Interviewer: A proline near the start of the target chain sits among several aromatic and aliphatic side chains of the binder. The target is UDP-4-amino-4,6-dideoxy-N-acetyl-beta-L-altrosamine N-acetyltransferase from Pseudomonadota, and the binder is a nanobody, numbered sequentially along its chain.

The target sequence is: MKQRVIKFRPLEESDLEEILTWRNSPDVRKNMYTSHEISLDEHKSWFSSMSKDRSKEYFLAELNGEPAGVVGFTDINRIPGIASWAFYASPNAVRGTGSLMEYRALEHAFTELDLHKLCCEVLGFNQPVVKLHSKFGFKVEGTHRDAFFNGTEYHDVVHLGIFSHEWKGIRNLMKDKLRVYEENE

The starting nanobody is: QVQLVESGGGPVEAGGSLRLSCAASGRNLSRLVQAWFRQAPGKEREFLSVLYWFLDYISIADSVKGRFTMSRDPAKITVYLQMNGLKPEDTAVYYCAATTRVRGAGYTDPDYYDDWGQGTQVTVSS

Structure prediction before any mutation:
């Protein structure tokens, strides 16, 4: 039975050029709030600002030691235990990478961040990601109509959330289904 | 608040070795990040190494890679800095730093860390 090791490590300045090529790929870019091509200077400025922001945590996701995607936690508010998250996979990632990243992100949110609730926002046309979140126990909490303008069209924004106790109820089933493996400590 | 207790500093001859220890204690250590910095007289604090307990991740500064290694003892919640091939320019106060309020980046910046040990002097003689 083949096992899959999904790990996060800190995002580093040396990652920025590679992950920028992922972020600027058409398939990733179209599903993000900032849909124009991002310059390296913009990306470095974002990294500098993000590195000083205690409400944000960004990681490089690695699948079996290979870079696979970026995971970000934002608006981290430790007192109520609430945060938001978003992710993108490398366009070169193998099928199923998004599910592995989401599993690891929920583990991070509810075991390492010790959150009460994790939230996310998805552009309404990105129904595959809405379905992915729903498989992991996220519930749609609302749709904000025409809450995003891409410069040409308005789009809905779907808001989803999941509680710590909801993830606790399904995490072992999801670990087994995804064949997640933790190689070392 | 993380409490940090450093030990293992002192005088050593050039070419010698020392092992520094930093024991951590406190509440809610599940997200503990510990790091080593040093500060020579008149210089800024220099990042040496970091360990993320919950990510199983270690990074060592290029300036000391190959001579310094970082390790841990989970039973004691303690990190170690093994320093080999010591040189007079390694003379500094060595600080343990920690945070439980993690960000995905910026761990080489002293401002990343909320808690600091008092430091332990390392003096390398010629």
């Amino acid at each position: 039975m083949k096992q899959r090791v999904i790990k996060f490590r800190p995002l580093e300045e040396s990652d920025l050029e590679e992950i920028l090529t992922w972020r600027n790929s058409p398939d990733v870019r179209k599903n993000m709030y900032t849909s124009h091509e991002i310059s390296l200077d913009e990306h470095k400025s974002w990294f500098s600002s993000m590195s000083k922001d205690r409400s944000k945590e960004y990681f490089l996701a690695e699948l079996n030691g290979e870079p696979a995607g970026v995971v970000g936690f934002t608006d981290i508010n430790r007192i109520p235990g609430i945060a938001s998250w978003a992710f993108y996979a490398s366009p070169n990632a193998v099928r199923g990478t998004g599910s592995l990243m989401e599993y690891r992100a929920l583990e991070h949110a509810f075991t390492e961040l010790d959150l009460h609730k994790l939230c996310c926002e998805v552009l309404g046309f990105n129904q595959p990601v809405v379905k992915l979140h729903s498989k992991f126990g996220f519930k749609v909490e609302g749709t904000h109509r025409d809450a995003f303008f891409n410069g040409t069209e308005y789009h809905d924004v779907v808001h989803l959330g999941i509680f710590s106790h909801e993830w606790k109820g399904i995490r072992n089933l999801m670990k087994d289904k995804l064949r997640v493996y933790e190689e070392n400590e | 608040q993380v409490q940090l207790v450093e030990s293992g500093g002192g005088p050593v001859e050039a070419g010698g070795s020392l092992r520094l220890s930093c024991a951590a204690s406190g509440r809610n250590l599940s997200r503990l990040v510990q790091a080593w910095f040093r500060q020579a007289p008149g210089k800024e604090r220099e990042f040496l190494s970091v360990l993320y307990w919950f990510l199983d991740y270690i990074s060592i500064a290029d300036s000391v890679k190959g001579r310094f290694t970082m390790s841990r003892d989970p039973a004691k919640i303690t990190v170690y800095l093994q320093m080999n091939g010591l040189k007079p320019e390694d003379t500094a106060v060595y600080y343990c730093a920690a945070t439980t309020r993690v960000r995905g980046a910026g761990y080489t910046d002293p401002d990343y860390y909320d808690d600091w040990g008092q430091g332990t002097q390392v003096t390398v003689s010629s």

Designer: That proline is P10. Binder residues Y52, L55 and Y57 in CDR2 gather around it, along with Y107 in CDR3. More of CDR3 lies along the target's F47 to E57 stretch, while CDR1 reaches E112 and L113. Every structure and binding outcome here is computed, not measured. Each candidate is compared with the template, the best design so far.

Interviewer: Is any binding benefit predicted from Y57T?

Designer: None. It's a large predicted liability. Y57 lies against the target's R9 and P10 and hydrogen-bonds to E12. With threonine, the model cannot place the binder reliably. Threonine keeps a hydroxyl, but probably lacks the reach to cover the proline and meet the glutamate.

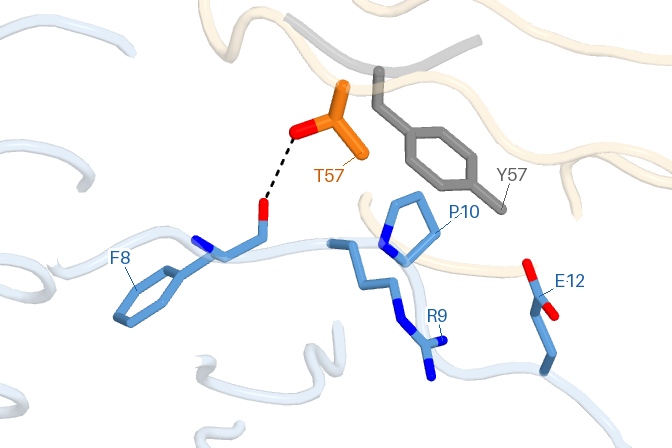
Y57T near the target's R9, P10 and E12, with the old side chain gray, the new one orange and target residues blue. Here and below, any dashes link polar atoms that lie close in one sampled model; the text follows the consensus of the predictions, so the two can differ.

Interviewer: Does Y52R+G104R strengthen the binder's hold on the target?

Designer: No, predicted binding gets much weaker. Y52 rests on the target's P10, and G104 in CDR3 makes a backbone hydrogen bond with its L11. With long, charged side chains at both places, no dependable complex emerges. Either replacement could be responsible.

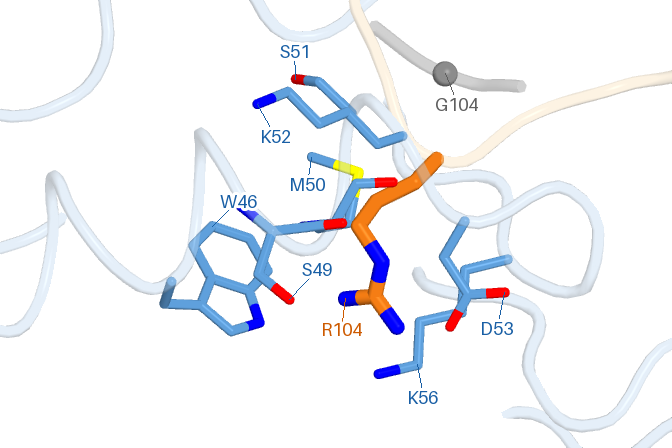
G104R, laid onto the earlier design's pose, near the target's W46, M50, S51 and K56.

Interviewer: I'm tempted to drop V102Y+R103D. Would I miss a better binder?

Designer: No, drop it; predicted binding declines steeply. In CDR3, V102 touches the target's E57, and R103 lies along D53 and R54. Aspartate might seem a better neighbor for R54, but it is short and could repel D53, while tyrosine may crowd position 102. The pose becomes uncertain, so these remain guesses.

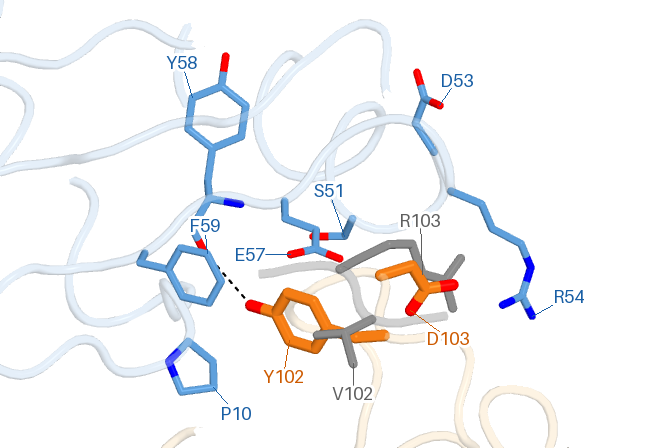
V102Y+R103D beside the target's D53, R54, E57 and F59.

Interviewer: Tell me plainly whether R31Y+Y107K helps or harms binding.

Designer: It harms it badly in the prediction. R31 in CDR1 forms a salt bridge with the target's E57, hydrogen-bonds to the E112 backbone and touches E112 and L113, though it sits near the like charge of R78. Y107 covers P10 and hydrogen-bonds to E12. Two separate patches change together, and without a trustworthy pose I can't divide the blame.

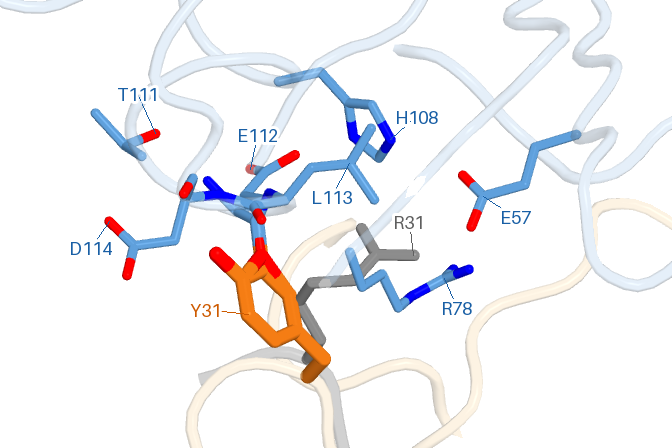
R31Y among the target's E57, R78, E112 and L113.

Interviewer: Does the S30H candidate retain less affinity than the template?

Designer: No, it is predicted to hold more. S30 in CDR1 has no lasting contact with the target, whereas histidine hydrogen-bonds to the target's D114. The longer polar side chain probably reaches a partner that serine cannot. S30H joins the template.

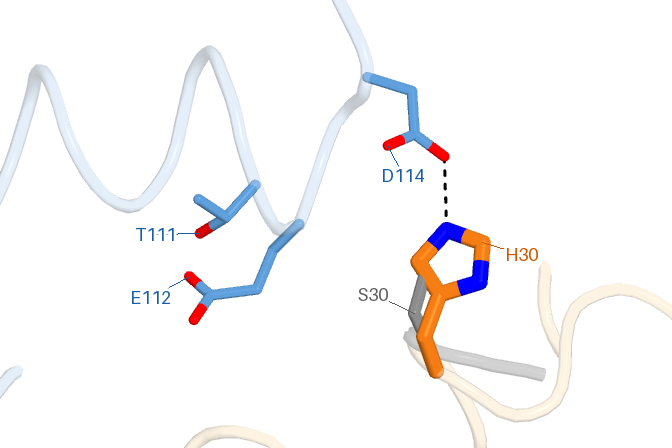
S30H near the target's T111, E112 and D114.

Interviewer: Is there any binding benefit from Y107N?

Designer: None, it's a predicted liability. The tyrosine lies against the target's P10 and E12 and hydrogen-bonds to the latter. Asparagine only grazes P10 and loses that bond, presumably because it is too short. A new salt bridge between the binder's D56 and the target's K7 does not make up the difference.

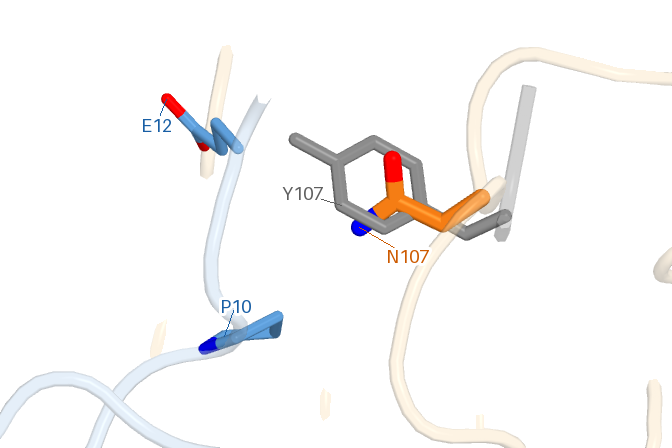
Y107N beside the target's P10 and E12.

Interviewer: Does L55V+Y57W tighten the binder's grip?

Designer: No, the modeled grip is far weaker. L55 nestles among the target's F8, P10 and F59, and valine has less reach. Tryptophan keeps an aromatic face at position 57, but is bulkier and lacks the hydroxyl that meets E12. The model finds no convincing arrangement, and either change might explain that.

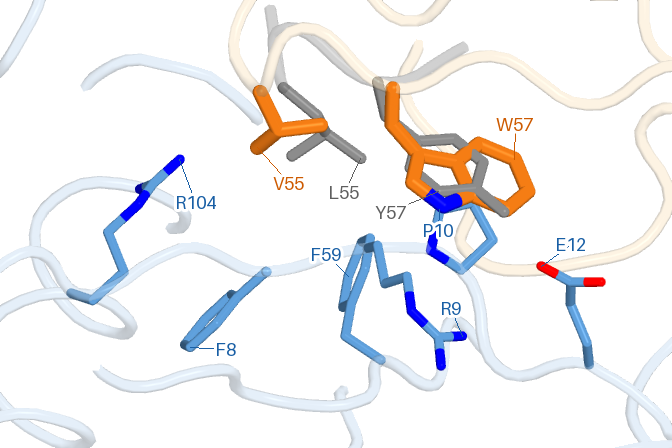
L55V+Y57W near the target's F8, R9, P10, E12 and F59.

Interviewer: Would setting R101Y aside mean missing a better binder?

Designer: Yes, keep it; it is expected to bind better. R101 in CDR3 puts a positive charge near the target's R54. Tyrosine removes that charge and settles against R54 and R78, as aromatic rings often do with arginines. That likely explains the gain, although the binder's V102 also picks up contact with F59 and loses a backbone hydrogen bond to R78. The template now carries S30H+R101Y.

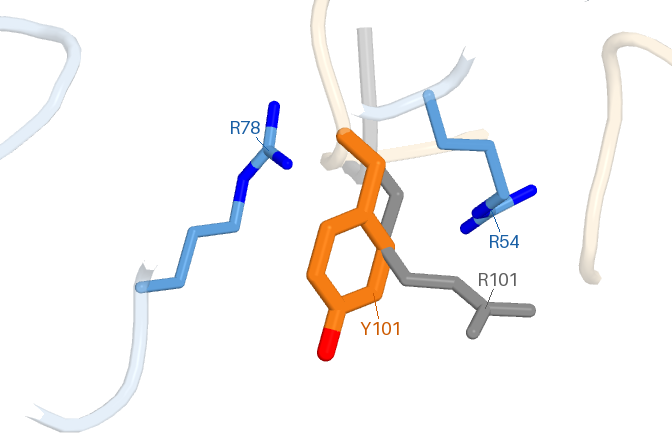
R101Y beside the target's R54 and R78.

Interviewer: Plainly, does G104E help or harm?

Designer: It harms predicted binding severely. Glycine makes its backbone bond to the target's L11, close to F47, M50 and Y58. With glutamate, the binder has no reliable placement. I infer that these largely nonpolar surroundings suit a carboxylate poorly.

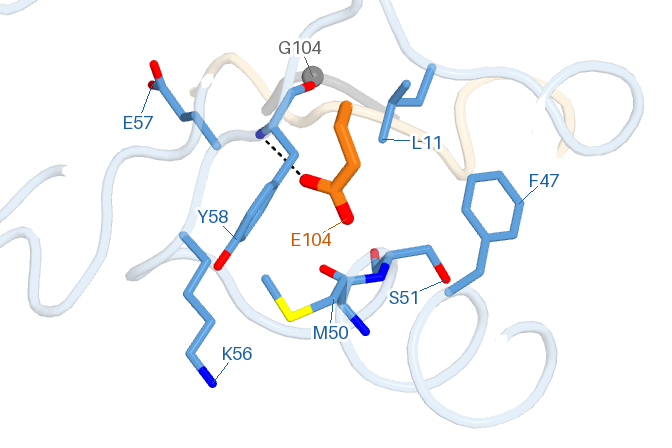
G104E near the target's L11, F47, M50 and Y58.

Interviewer: Does Y101W give up affinity relative to the template?

Designer: No, it retains about the same predicted affinity. Tryptophan rests against the target's R54 and R78 just as tyrosine does, while the binder's V102 slips off F59. Either ring seems adequate, so the template keeps Y101.

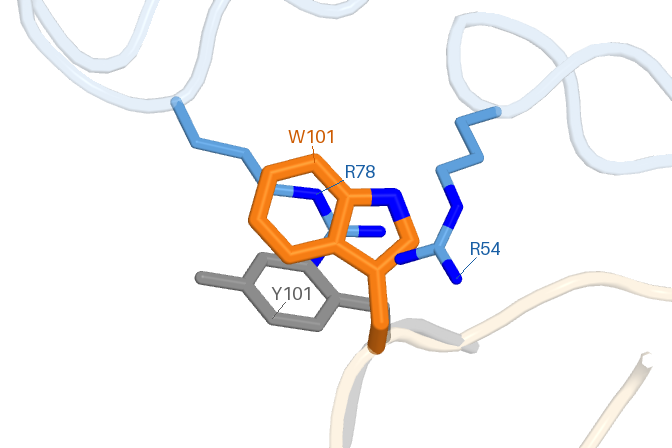
Y101W beside the target's R54 and R78.

Interviewer: Does Y52S bring any binding benefit?

Designer: None. The prediction is much worse. Serine loses tyrosine's contact with the target's P10 and makes no steady one of its own, and the binder's Y101 also comes away from R54. The ring on the proline may help seat the binder as a whole.

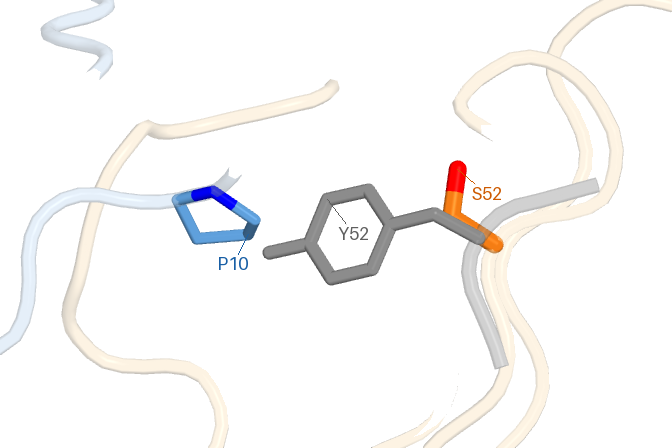
Y52S beside the target's P10.

Interviewer: Does R103K strengthen the hold?

Designer: No, computed binding stays roughly where it is. Lysine touches the target's K52 and R54 instead of D53 and R54, with the like charge still nearby. The loop adjusts: the binder's G104 switches its backbone bond from L11 to K56, and V102 trades contact with F59 for a backbone bond to R78. These exchanges apparently cancel, and R103 stays.

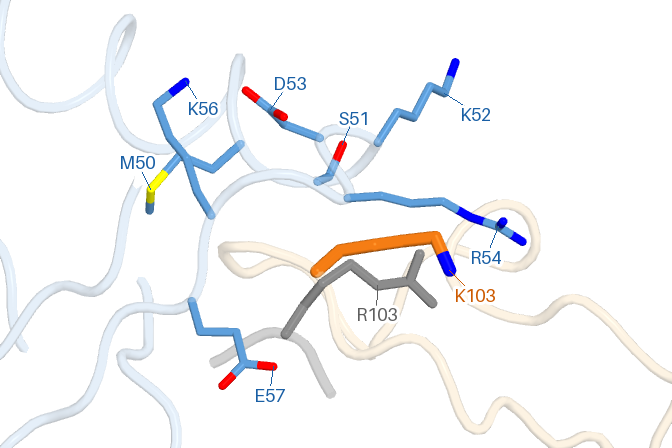
R103K near the target's K52, D53, R54 and K56.

Interviewer: If I drop F54Y, do I miss a better binder?

Designer: No, it is predicted to bind about the same. Both rings lean on the target's E112 from CDR2, and the hydroxyl finds no partner. Elsewhere, the binder's R31 moves away from R78 and its V102 leaves F59, with no clear net effect. The template keeps F54.

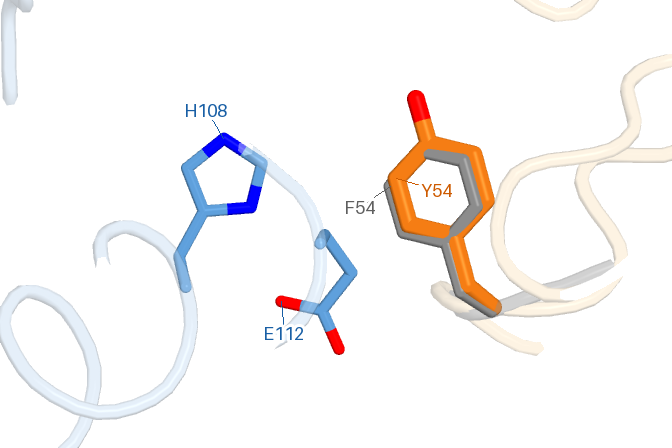
F54Y near the target's H108 and E112.

Interviewer: Tell me whether V33P+L55S helps or harms.

Designer: It harms, and by a wide predicted margin. V33 has no steady target contact, but proline could distort the end of CDR1. Serine puts a small polar group where L55 meets the target's F8, P10 and F59. The modeled complex becomes unreliable, and I can't separate the two effects.

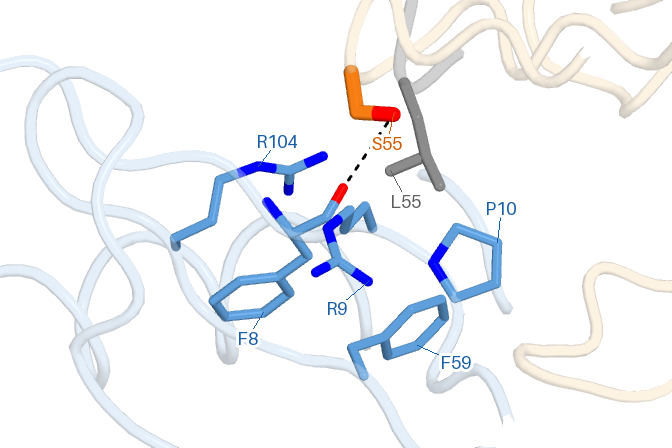
L55S near the target's F8, P10 and F59.

Interviewer: Does the Y52N candidate retain less affinity than the template?

Designer: Yes, far less in the prediction. Like serine, asparagine fails to keep hold of the target's P10. With two smaller polar residues behaving alike, tyrosine's broad ring is probably what this position needs.

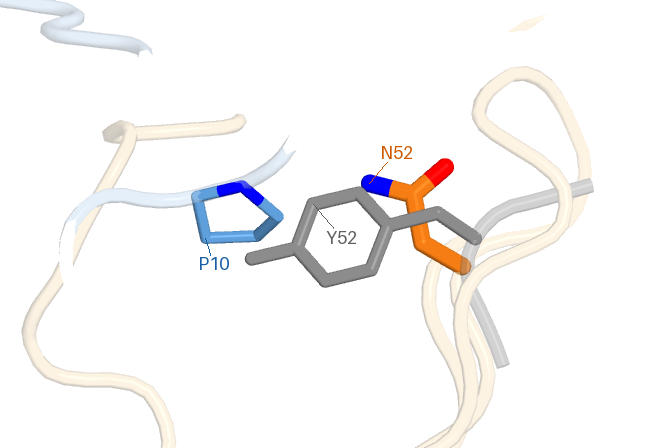
Y52N beside the target's P10.

Interviewer: Any binding benefit from F54Q?

Designer: No predicted benefit, no harm. Glutamine only brushes the target's E112, where phenylalanine makes fuller contact. The binder's R31 regains a salt bridge with E57, while its L55 loses contact with F8. A ring seems dispensable at position 54 in this template, but F54 stays.

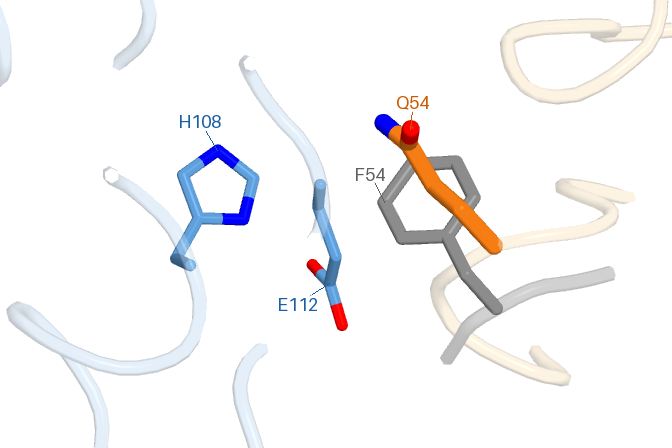
F54Q near the target's H108 and E112.

Interviewer: Does R31I+G104V strengthen how the binder holds on?

Designer: Yes, it greatly strengthens predicted binding, and both replacements enter the template. Isoleucine gives up R31's contacts with the target's E112, removes the like charge near R78 and rests on L113. Where glycine offers only a backbone bond to L11, valine fits against L11, F47, M50, S51 and Y58. A compact nonpolar group plausibly suits the hollow that glutamate does not, but neither replacement appears alone, so neither gets sole credit.

The interface also shifts. The binder's T100 gains hydrogen bonds to R78, and its F54 reaches F59. Its H30 loses the bond to the target's D114, A105 leaves F47, and Y107 leaves P10.

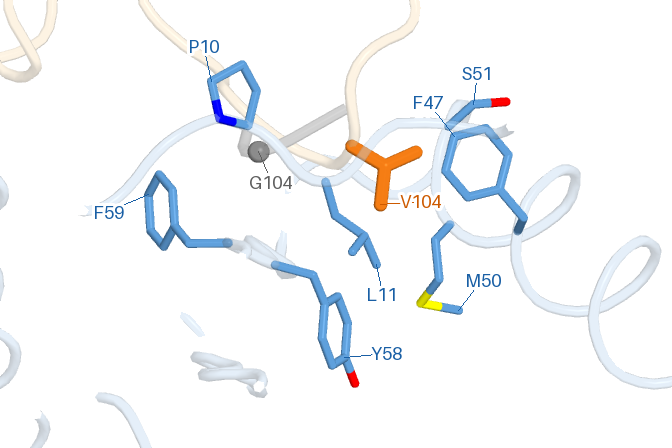
G104V among the target's L11, F47, M50, S51 and Y58.

Interviewer: Which design comes out best overall?

Designer: The one carrying S30H+R31I+R101Y+G104V. It is predicted to bind far better than the starting nanobody, with a confidently modeled interface.

Its sequence is: QVQLVESGGGPVEAGGSLRLSCAASGRNLHILVQAWFRQAPGKEREFLSVLYWFLDYISIADSVKGRFTMSRDPAKITVYLQMNGLKPEDTAVYYCAATTYVRVAGYTDPDYYDDWGQGTQVTVSS

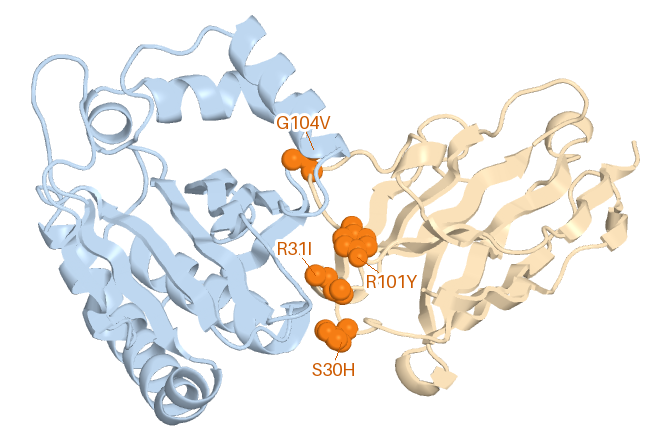
The whole final complex, with the target pale blue, the binder pale orange and side chains that differ from the start as orange spheres.

Interviewer: So what does this target want from a binder?

Designer: The predictions favor tyrosines at binder positions 52 and 57 to cover the target's P10, with those at 57 and 107 hydrogen-bonding to E12. Smaller polar replacements fare poorly at all three. Leucine at 55, against F8 and F59, looks worth keeping, though it only changes in pairs.

They also favor an aromatic ring at binder position 101, rather than a positive charge, facing R54 and R78. Valine at 104 in the nonpolar hollow and isoleucine at 31 against L113 are favored as a pair, while charge at 104 is best avoided. Histidine is favored over serine at 30, and ends up hydrogen-bonding to the target's E112 backbone. There is more freedom at binder position 54, which tolerates tyrosine or glutamine, and at 103, where lysine serves about as well as arginine.